The target is the prokaryotic-type class I peptide chain release factors domain-containing protein from Mucorales.

Target sequence: MLQSYKLLTRRYYSSKIWTFKEATAWQQSFNQSHIPKDNVSISFSRSSGPGGQNVNKVSTKVDMRLALNKAHSWLPEYAIENLKKSTQLRKSKDNEIIITSDKTRSQAKNIQDCYEKLTSIIKESVTVAKEPDQATLLRIEQL

Starting minibinder sequence: DEEAIRAVDGSLIELYILEMILRRLAEADPENAEEIFAIIRKVQETYKSLSKLLDKLEPEADQ

Structure prediction before any mutation:
Amino acid sequence: MLQSYKLLTRRYYSSKIWTFKEATAWQQSFNQSHIPKDNVSISFSRSSGPGGQNVNKVSTKVDMRLALNKAHSWLPEYAIENLKKSTQLRKSKDNEIIITSDKTRSQAKNIQDCYEKLTSIIKESVTVAKEPDQATLLRIEQL
Amino acid sequence: DEEAIRAVDGSLIELYILEMILRRLAEADPENAEEIFAIIRKVQETYKSLSKLLDKLEPEADQ
């Protein structure tokens, strides 16, 4: 049963667009604990640019990367396709989402900030606008 | 206290790295994976406690 359901959805390459209800339900169930730490790479560097916190003293800037090609085990196809299509996300040549943080002088807090940003980005990738109700549509038509 | 903040931050990074190493060990040793994950949970609990301590020690921009 699960195999036939899965087979049907994969035959229609990125074909399903989620409804508002489906997207909202998934967003409410998703949190940062669902991001496998072994699918994320982290490196540190000095803060760059003027106005950065704690510039030139410690390597507190975090560079976090998520490889989308390895995310199929924990992200739905709808999310992966939307993340790949996004032109507003920073991505590497190898389709890694790049997230940085130099918000604080703490490496640990900047790692947490990156996870929060990544969680938000993943949730946003499935956002679907709520359909207008029928009363609203009738009002619009009468204008 | 700046010295305490640096020490706790450094310890949090060491725990993060330890968790990563433990996860690789669990992947490489399925027979012992359950026991390794039990250790990972203890590391995560310690990380959480130290993270709360760091929040109390570090003044925010609002303070």

All structures and binding changes here are computed rather than measured, and reflect how a structure prediction model rates each variant's interface.

## Mutant 1: L12D

L12, on the binder's first helix, rests against A108 in a target helix. Swapping it for aspartate is predicted to diminish binding sharply, so the starting design remains the current lead. The model finds no reliable placement for the mutant, probably because alanine's methyl group offers nothing to offset the cost of burying a charge.

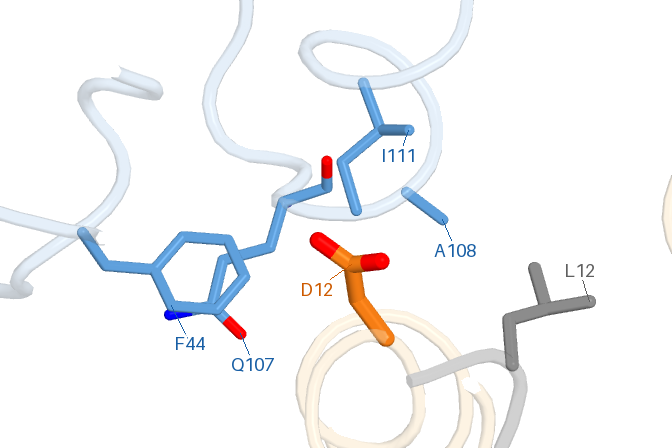
L12D laid onto the earlier design's pose, with the old side chain in gray, the new one in orange and target residues F44, Q107, A108 and I111 in blue. These views use one predicted model apiece and draw its polar contacts as dashes; a bond that most other predictions lack is treated as absent in the text.

## Mutant 2: A7K

A7K puts a lysine at a first-helix position that has no steady contact with the target. Predicted binding is about the same, and the mutation is not kept. The lysine finds no lasting partner either, which suggests that it sits outside the interface.

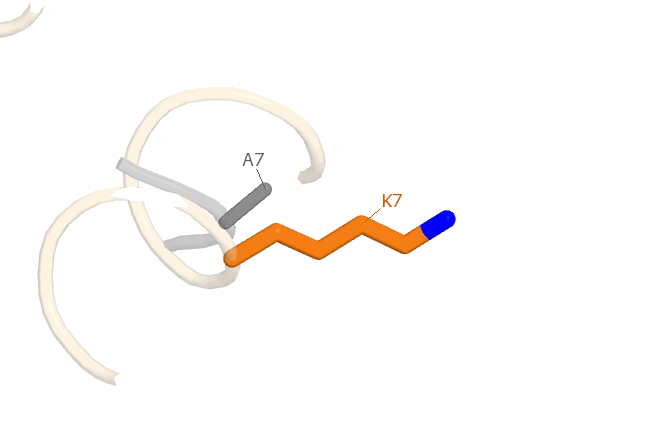
A7K, with no target residue close enough to be drawn.

## Mutant 3: L12W

L12W replaces the leucine touching the target's A108 with tryptophan, the largest side chain. This mutant underperforms badly in silico and is dropped. Its position on the target becomes uncertain. Being hydrophobic is apparently not enough here, and a rigid double ring may be too bulky to fit.

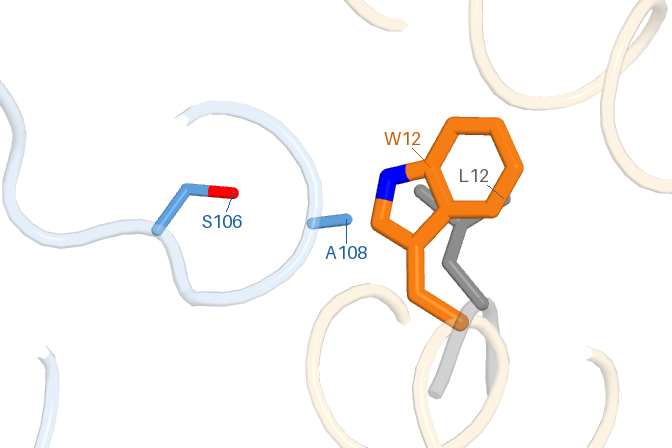
L12W overlaid on the earlier design's pose, beside target residues S106 and A108.

## Mutant 4: D9N

The binder's D9, on the first helix, lies against the target's S106 and Q107, hydrogen bonding to S106 and to the backbone of Q107 and A108. With asparagine there, the design is predicted to bind far more weakly, so D9 stays.

No dependable complex emerges. These target residues sit where a loop turns into a helix, and exposed backbone NH groups at such a spot welcome a negative charge. Asparagine keeps the shape but loses the charge and trades an acceptor for a donor, which likely spoils the match.

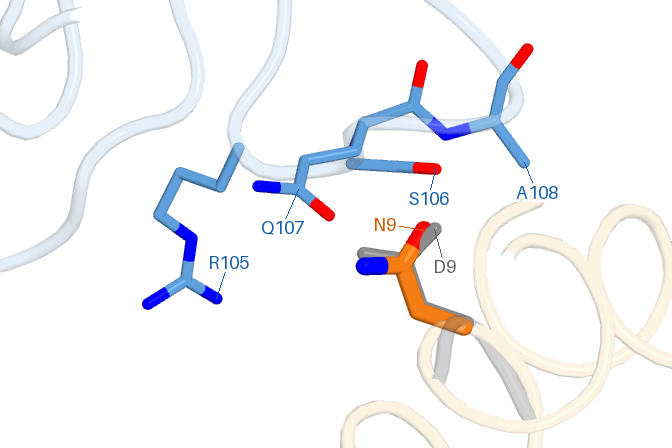
D9N laid onto the earlier design's pose, with target residues R105, S106, Q107 and A108.

## Mutant 5: L12V

L12V shortens the side chain facing the target's A108 while keeping it nonpolar. The result is far inferior by the score, and the current lead stands. The model cannot settle on how the proteins meet, perhaps because valine, branched close to the backbone, lacks the reach to cover A108.

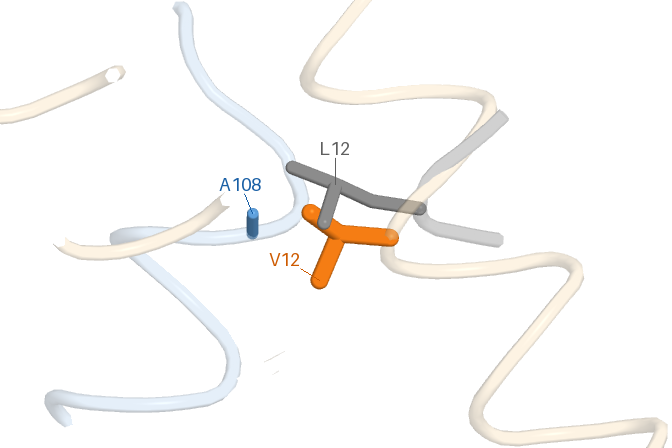
L12V next to target residue A108.

## Mutant 6: E58F

E58, in the loop after the binder's second helix, lies against the target's K109 and forms a salt bridge with it. Phenylalanine in its place is predicted to boost binding greatly, and E58F becomes the current lead.

The ring contacts the target's R105, S106 and K109. Arginine and lysine have long hydrocarbon stems beneath their charged tips, and covering those may be worth more than an exposed salt bridge.

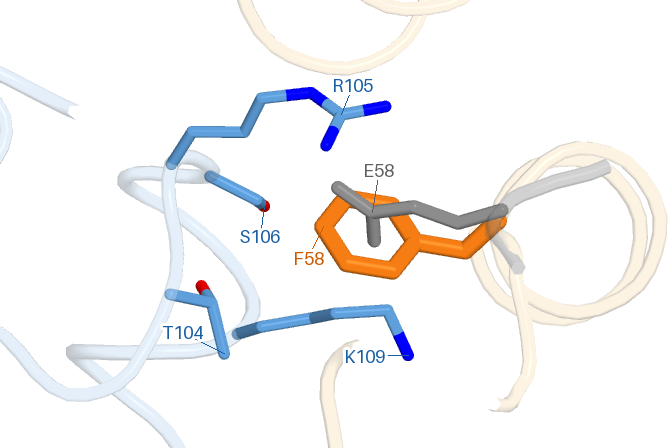
E58F among target residues T104, R105, S106 and K109.

## Mutant 7: R6T

On the binder's first helix, R6 hydrogen bonds to the backbone of the target's R105, bringing two positive charges close together. Changing it to threonine is predicted to destabilize the complex severely, so R6 is retained. The mutant has no clear docking position. Threonine is probably too short for the backbone bond, which at this stage seems to outweigh any repulsion.

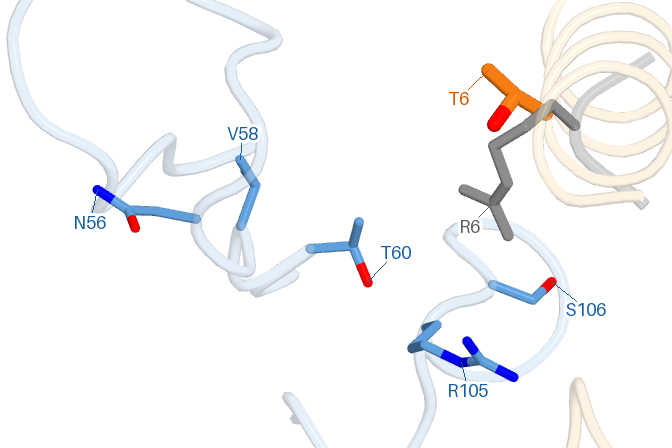
R6T with target residues N56, V58, T60, R105 and S106.

## Mutant 8: E2T

E2, near the start of the binder's first helix, forms a salt bridge with the target's R105. The threonine mutant underperforms the current lead in silico and is set aside. T2 makes no consistent contact with the target, so the lost charge pair is the likely cost.

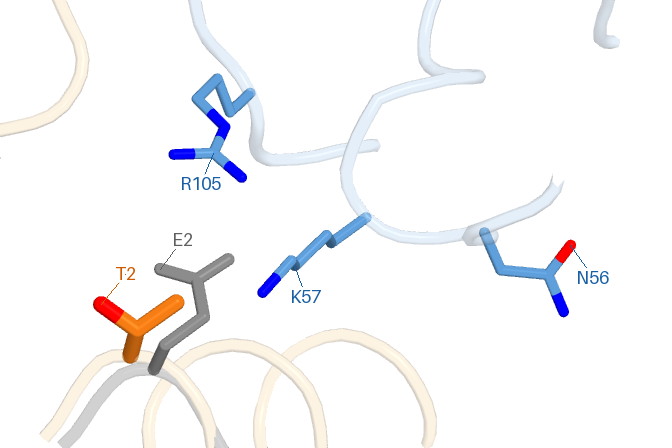
E2T with target residues N56, K57 and R105.

## Mutant 9: F58R

F58R exchanges the loop's aromatic ring, which touches the target's R105, S106 and K109, for arginine. Predicted binding falls steeply, and F58 stays. The model no longer places the binder reliably, plausibly because the new positive charge is repelled by R105 and K109.

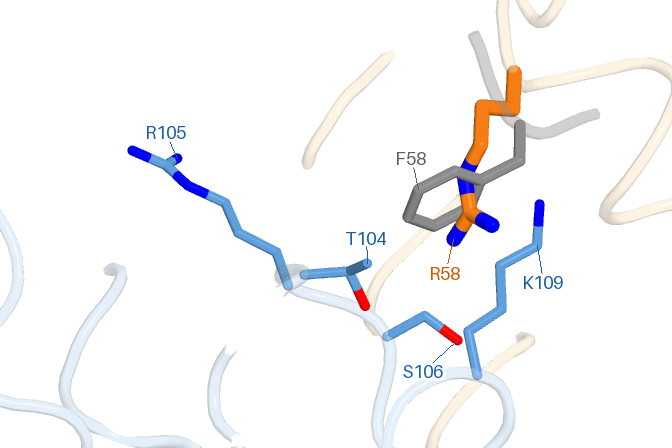
F58R among target residues T104, R105, S106 and K109.

## Mutant 10: L54H

L54, on the binder's second helix, leans on the target's K109. By the score, histidine here is far inferior, and it is not carried forward. There is no trustworthy arrangement to inspect, but a flat, polar ring may be a poor substitute for leucine's nonpolar, branched shape.

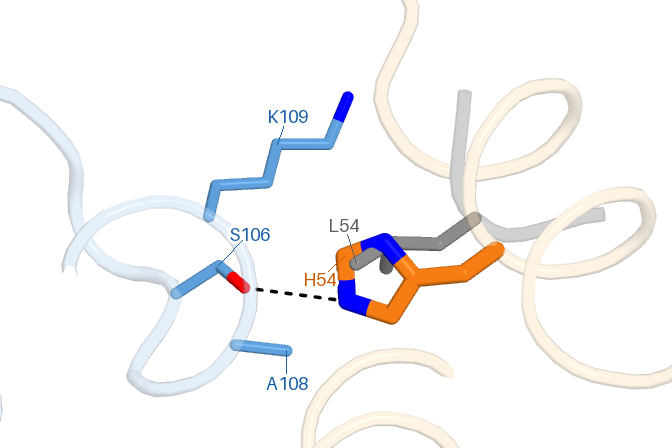
L54H beside target residues S106, A108 and K109.

## Mutant 11: D9E

D9E adds one carbon to the side chain that bonds to the target's S106 and the backbone of Q107 and A108. The mutant is predicted to bind much more weakly and is discarded. As with asparagine, the docking becomes uncertain. Together, the two mutants suggest that this site needs both aspartate's charge and its short reach.

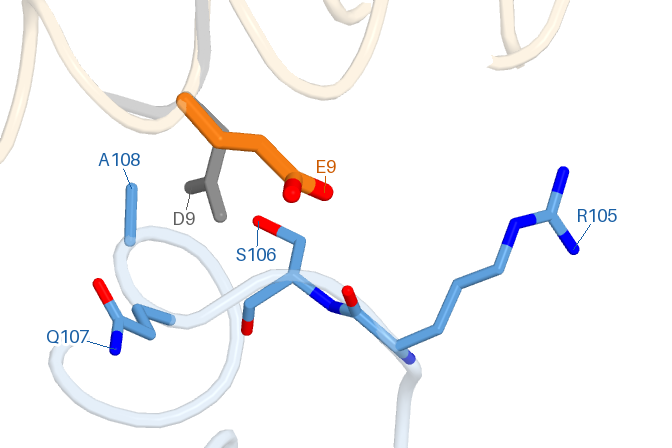
D9E overlaid on the earlier design's pose, with target residues R105, S106, Q107 and A108.

## Mutant 12: E19Q

E19, on the binder's first helix, touches the target's K37 and forms a salt bridge with it. Its neutral counterpart, glutamine, is predicted to stabilize the complex substantially, making E19Q+E58F the current lead.

Q19 itself has no steady target contact, but the binder shifts. Its I13 gains the target's I111 and leaves F44, its Y16 gains the target's Q112 and leaves K37, and its M20 reaches the target's Q32. The salt bridge from binder E2 to target R105 is also lost. One reading is that the attraction to K37 holds the binder in a less favorable position, and removing it lets other side chains settle better.

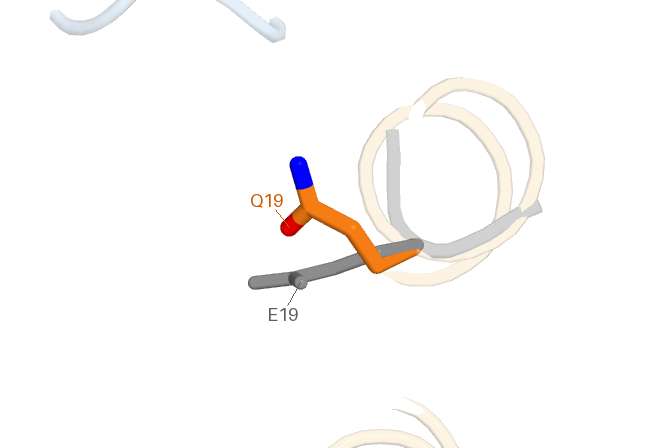
E19Q with the old binder laid onto the new pose and no target residue near enough to be drawn.

## Mutant 13: L12Y

In the shifted binder, L12 still meets the target's A108. Tyrosine at this position underperforms by a wide margin in silico, leaving the current lead unchanged. The model cannot dock it convincingly. As with tryptophan, a stiff aromatic ring probably needs more room than the site offers.

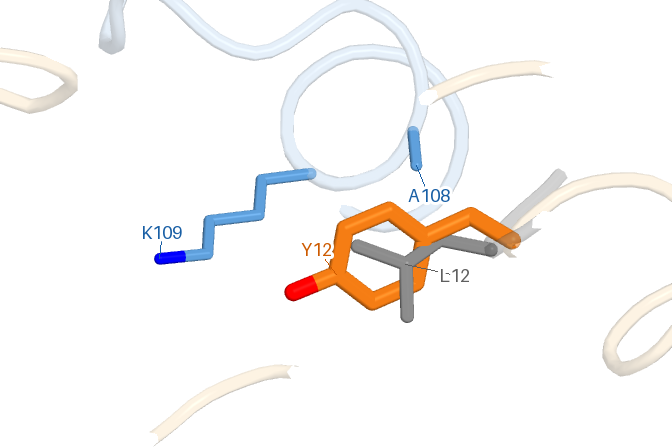
L12Y laid onto the earlier design's pose, near target residues A108 and K109.

## Mutant 14: I21D

I21, on the binder's first helix, now rests against the target's K37. Replacing it with aspartate leaves predicted binding essentially level, and the current lead keeps I21.

D21 forms a salt bridge with K37, and the binder moves. Its R6 and R24 gain hydrogen bonds to the target backbone at R105 and I35, respectively. However, R24 also leaves the target's H34 and approaches the like-charged K37, while binder S51 loses its bond to target K109. The gains and losses may simply cancel.

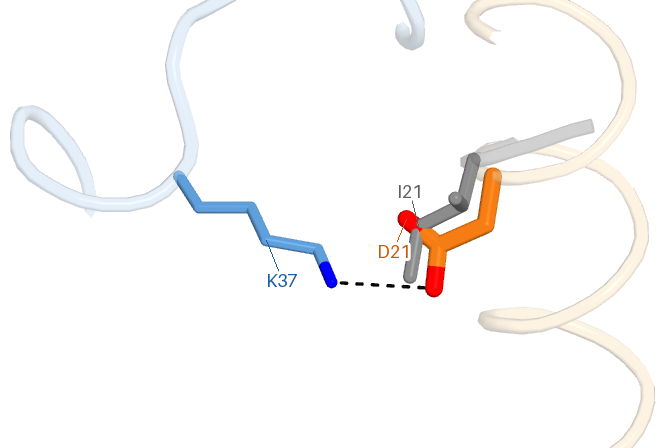
I21D beside target residue K37.

## Mutant 15: I21L

I21L keeps the size of the side chain touching the target's K37 but moves its branch point. This is predicted to diminish binding, so isoleucine remains. Leucine only grazes K37, apparently giving up isoleucine's fit without supplying a charge pair as aspartate does.

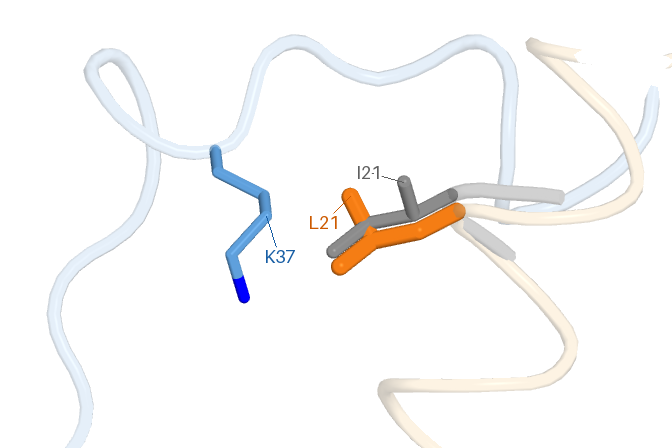
I21L beside target residue K37.

## Mutant 16: S51Q

S51, on the binder's second helix, hydrogen bonds to the target's K109. With the longer glutamine there, the design is predicted to bind far more weakly and is not kept.

Q51 lies against K109 without the hydrogen bond. Binder L12 loses target A108 and binder Y16 loses target I111, while R6 regains its backbone bond to the target's R105, along with the nearby like charge. The extra length may pry the first helix away from its nonpolar contacts.

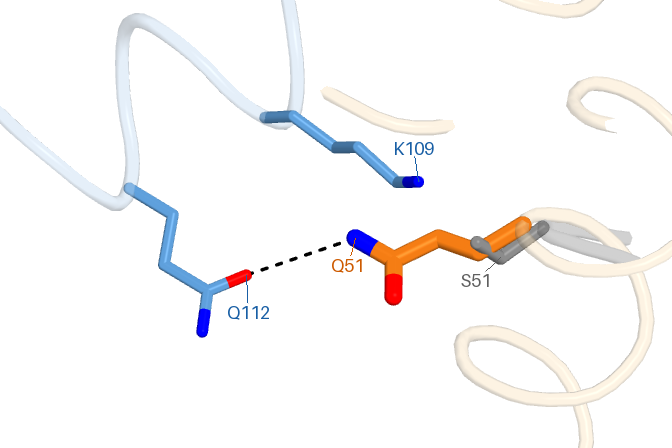
S51Q with target residues K109 and Q112.

## Mutant 17: L54M

In the current lead, L54 only brushes the target's S106. Methionine here is predicted to destabilize the complex markedly, so leucine stays.

M54 makes fuller contact with S106, and the binder's E60 reaches the target's T104 and the backbone of R105. Meanwhile, binder S51 loses its bond to target K109, and binder F58 comes off target R105. Taken with the histidine result, this hints that leucine's shape helps position its neighbors.

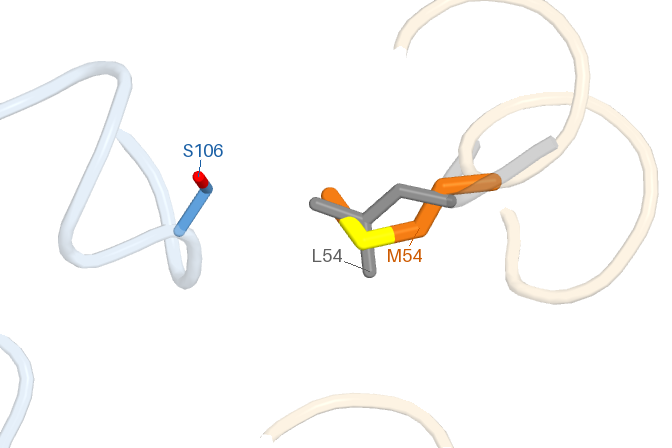
L54M next to target residue S106.

## Mutant 18: L12M

L12M puts a flexible, unbranched side chain in place of the leucine on the target's A108. The mutant is predicted to bind more tightly, and L12M+E19Q+E58F becomes the current lead.

M12 keeps the A108 contact and extends to the target's K109. Methionine probably suits the site because it has more reach than valine, without aspartate's charge or the bulk of an aromatic ring.

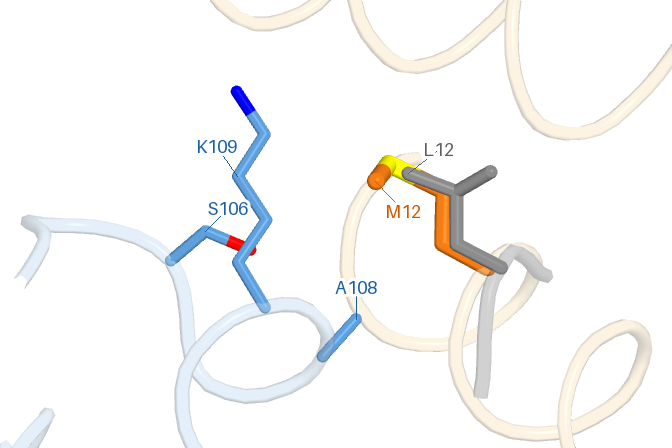
L12M with target residues S106, A108 and K109.

## Mutant 19: Q19E

Q19E restores the negative charge at binder position 19, where glutamine has no lasting target contact. It proves far inferior by the score, and Q19 is retained.

The salt bridge to the target's K37 returns and the binder shifts again. Its I13 trades the target's I111 for F44, its Y16 leaves Q112 for K37 and I42, and its M12 loses K109. This largely mirrors E19Q, supporting the idea that the charge pair draws the binder into a poorer arrangement.

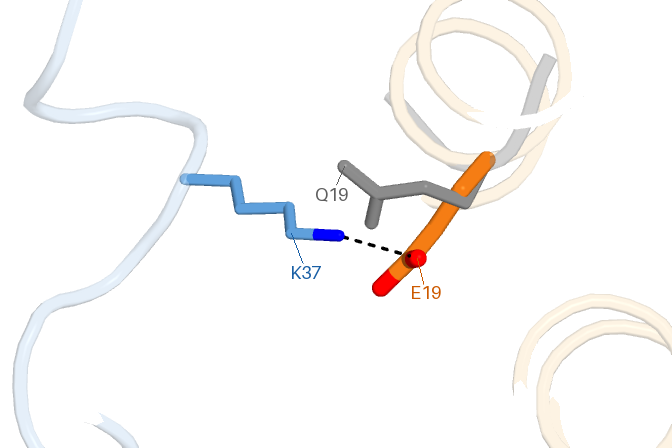
Q19E with the old binder laid onto the new pose, beside target residue K37.

## What this target wants

The best design of the series is L12M+E19Q+E58F. It is predicted to bind far more tightly than the start, and its interface is modelled with confidence.

Final sequence: DEEAIRAVDGSMIELYILQMILRRLAEADPENAEEIFAIIRKVQETYKSLSKLLDKLFPEADQ

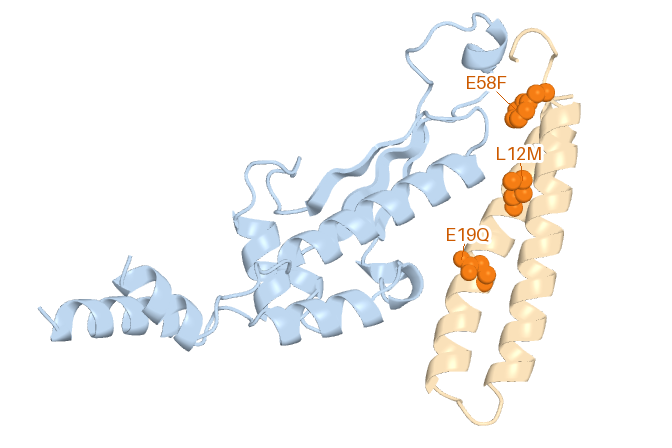
The whole final complex, with the target in pale blue, the binder in pale orange and side chains that differ from the start as orange spheres.

The predictions favor a binder built around the target's stretch from R105 to Y115. On the binder's first helix, that means aspartate at 9 to cap the start of the target helix, and a slender nonpolar side chain at 12, preferably methionine, over A108 and K109. Binder I13 and Y16 continue the contact along the target's I111, Q112 and Y115, while M20, R23, R24 and E27 meet its Q32 to H34 segment, although none of these six is varied here. At binder position 21, isoleucine and aspartate do about equally well against the target's K37, and better than leucine.

On the second helix and the loop beyond it, the predictions favor a small serine at 51 to hydrogen bond with the target's K109, leucine at 54, and phenylalanine at 58 against the target's R105. The binder's D55 adds a salt bridge to K109. Its E2 and R6 both beat threonine before the binder shifts, though neither is a steady contact in the final complex.

The predictions argue against asparagine or glutamate at binder position 9, aspartate, valine or large aromatics at 12, glutamine at 51, histidine or methionine at 54, and arginine at 58. They also disfavor glutamate at 19 and 58, even though each forms a salt bridge with the target: neutral glutamine at 19 and an aromatic ring at 58 give a much better modelled interface.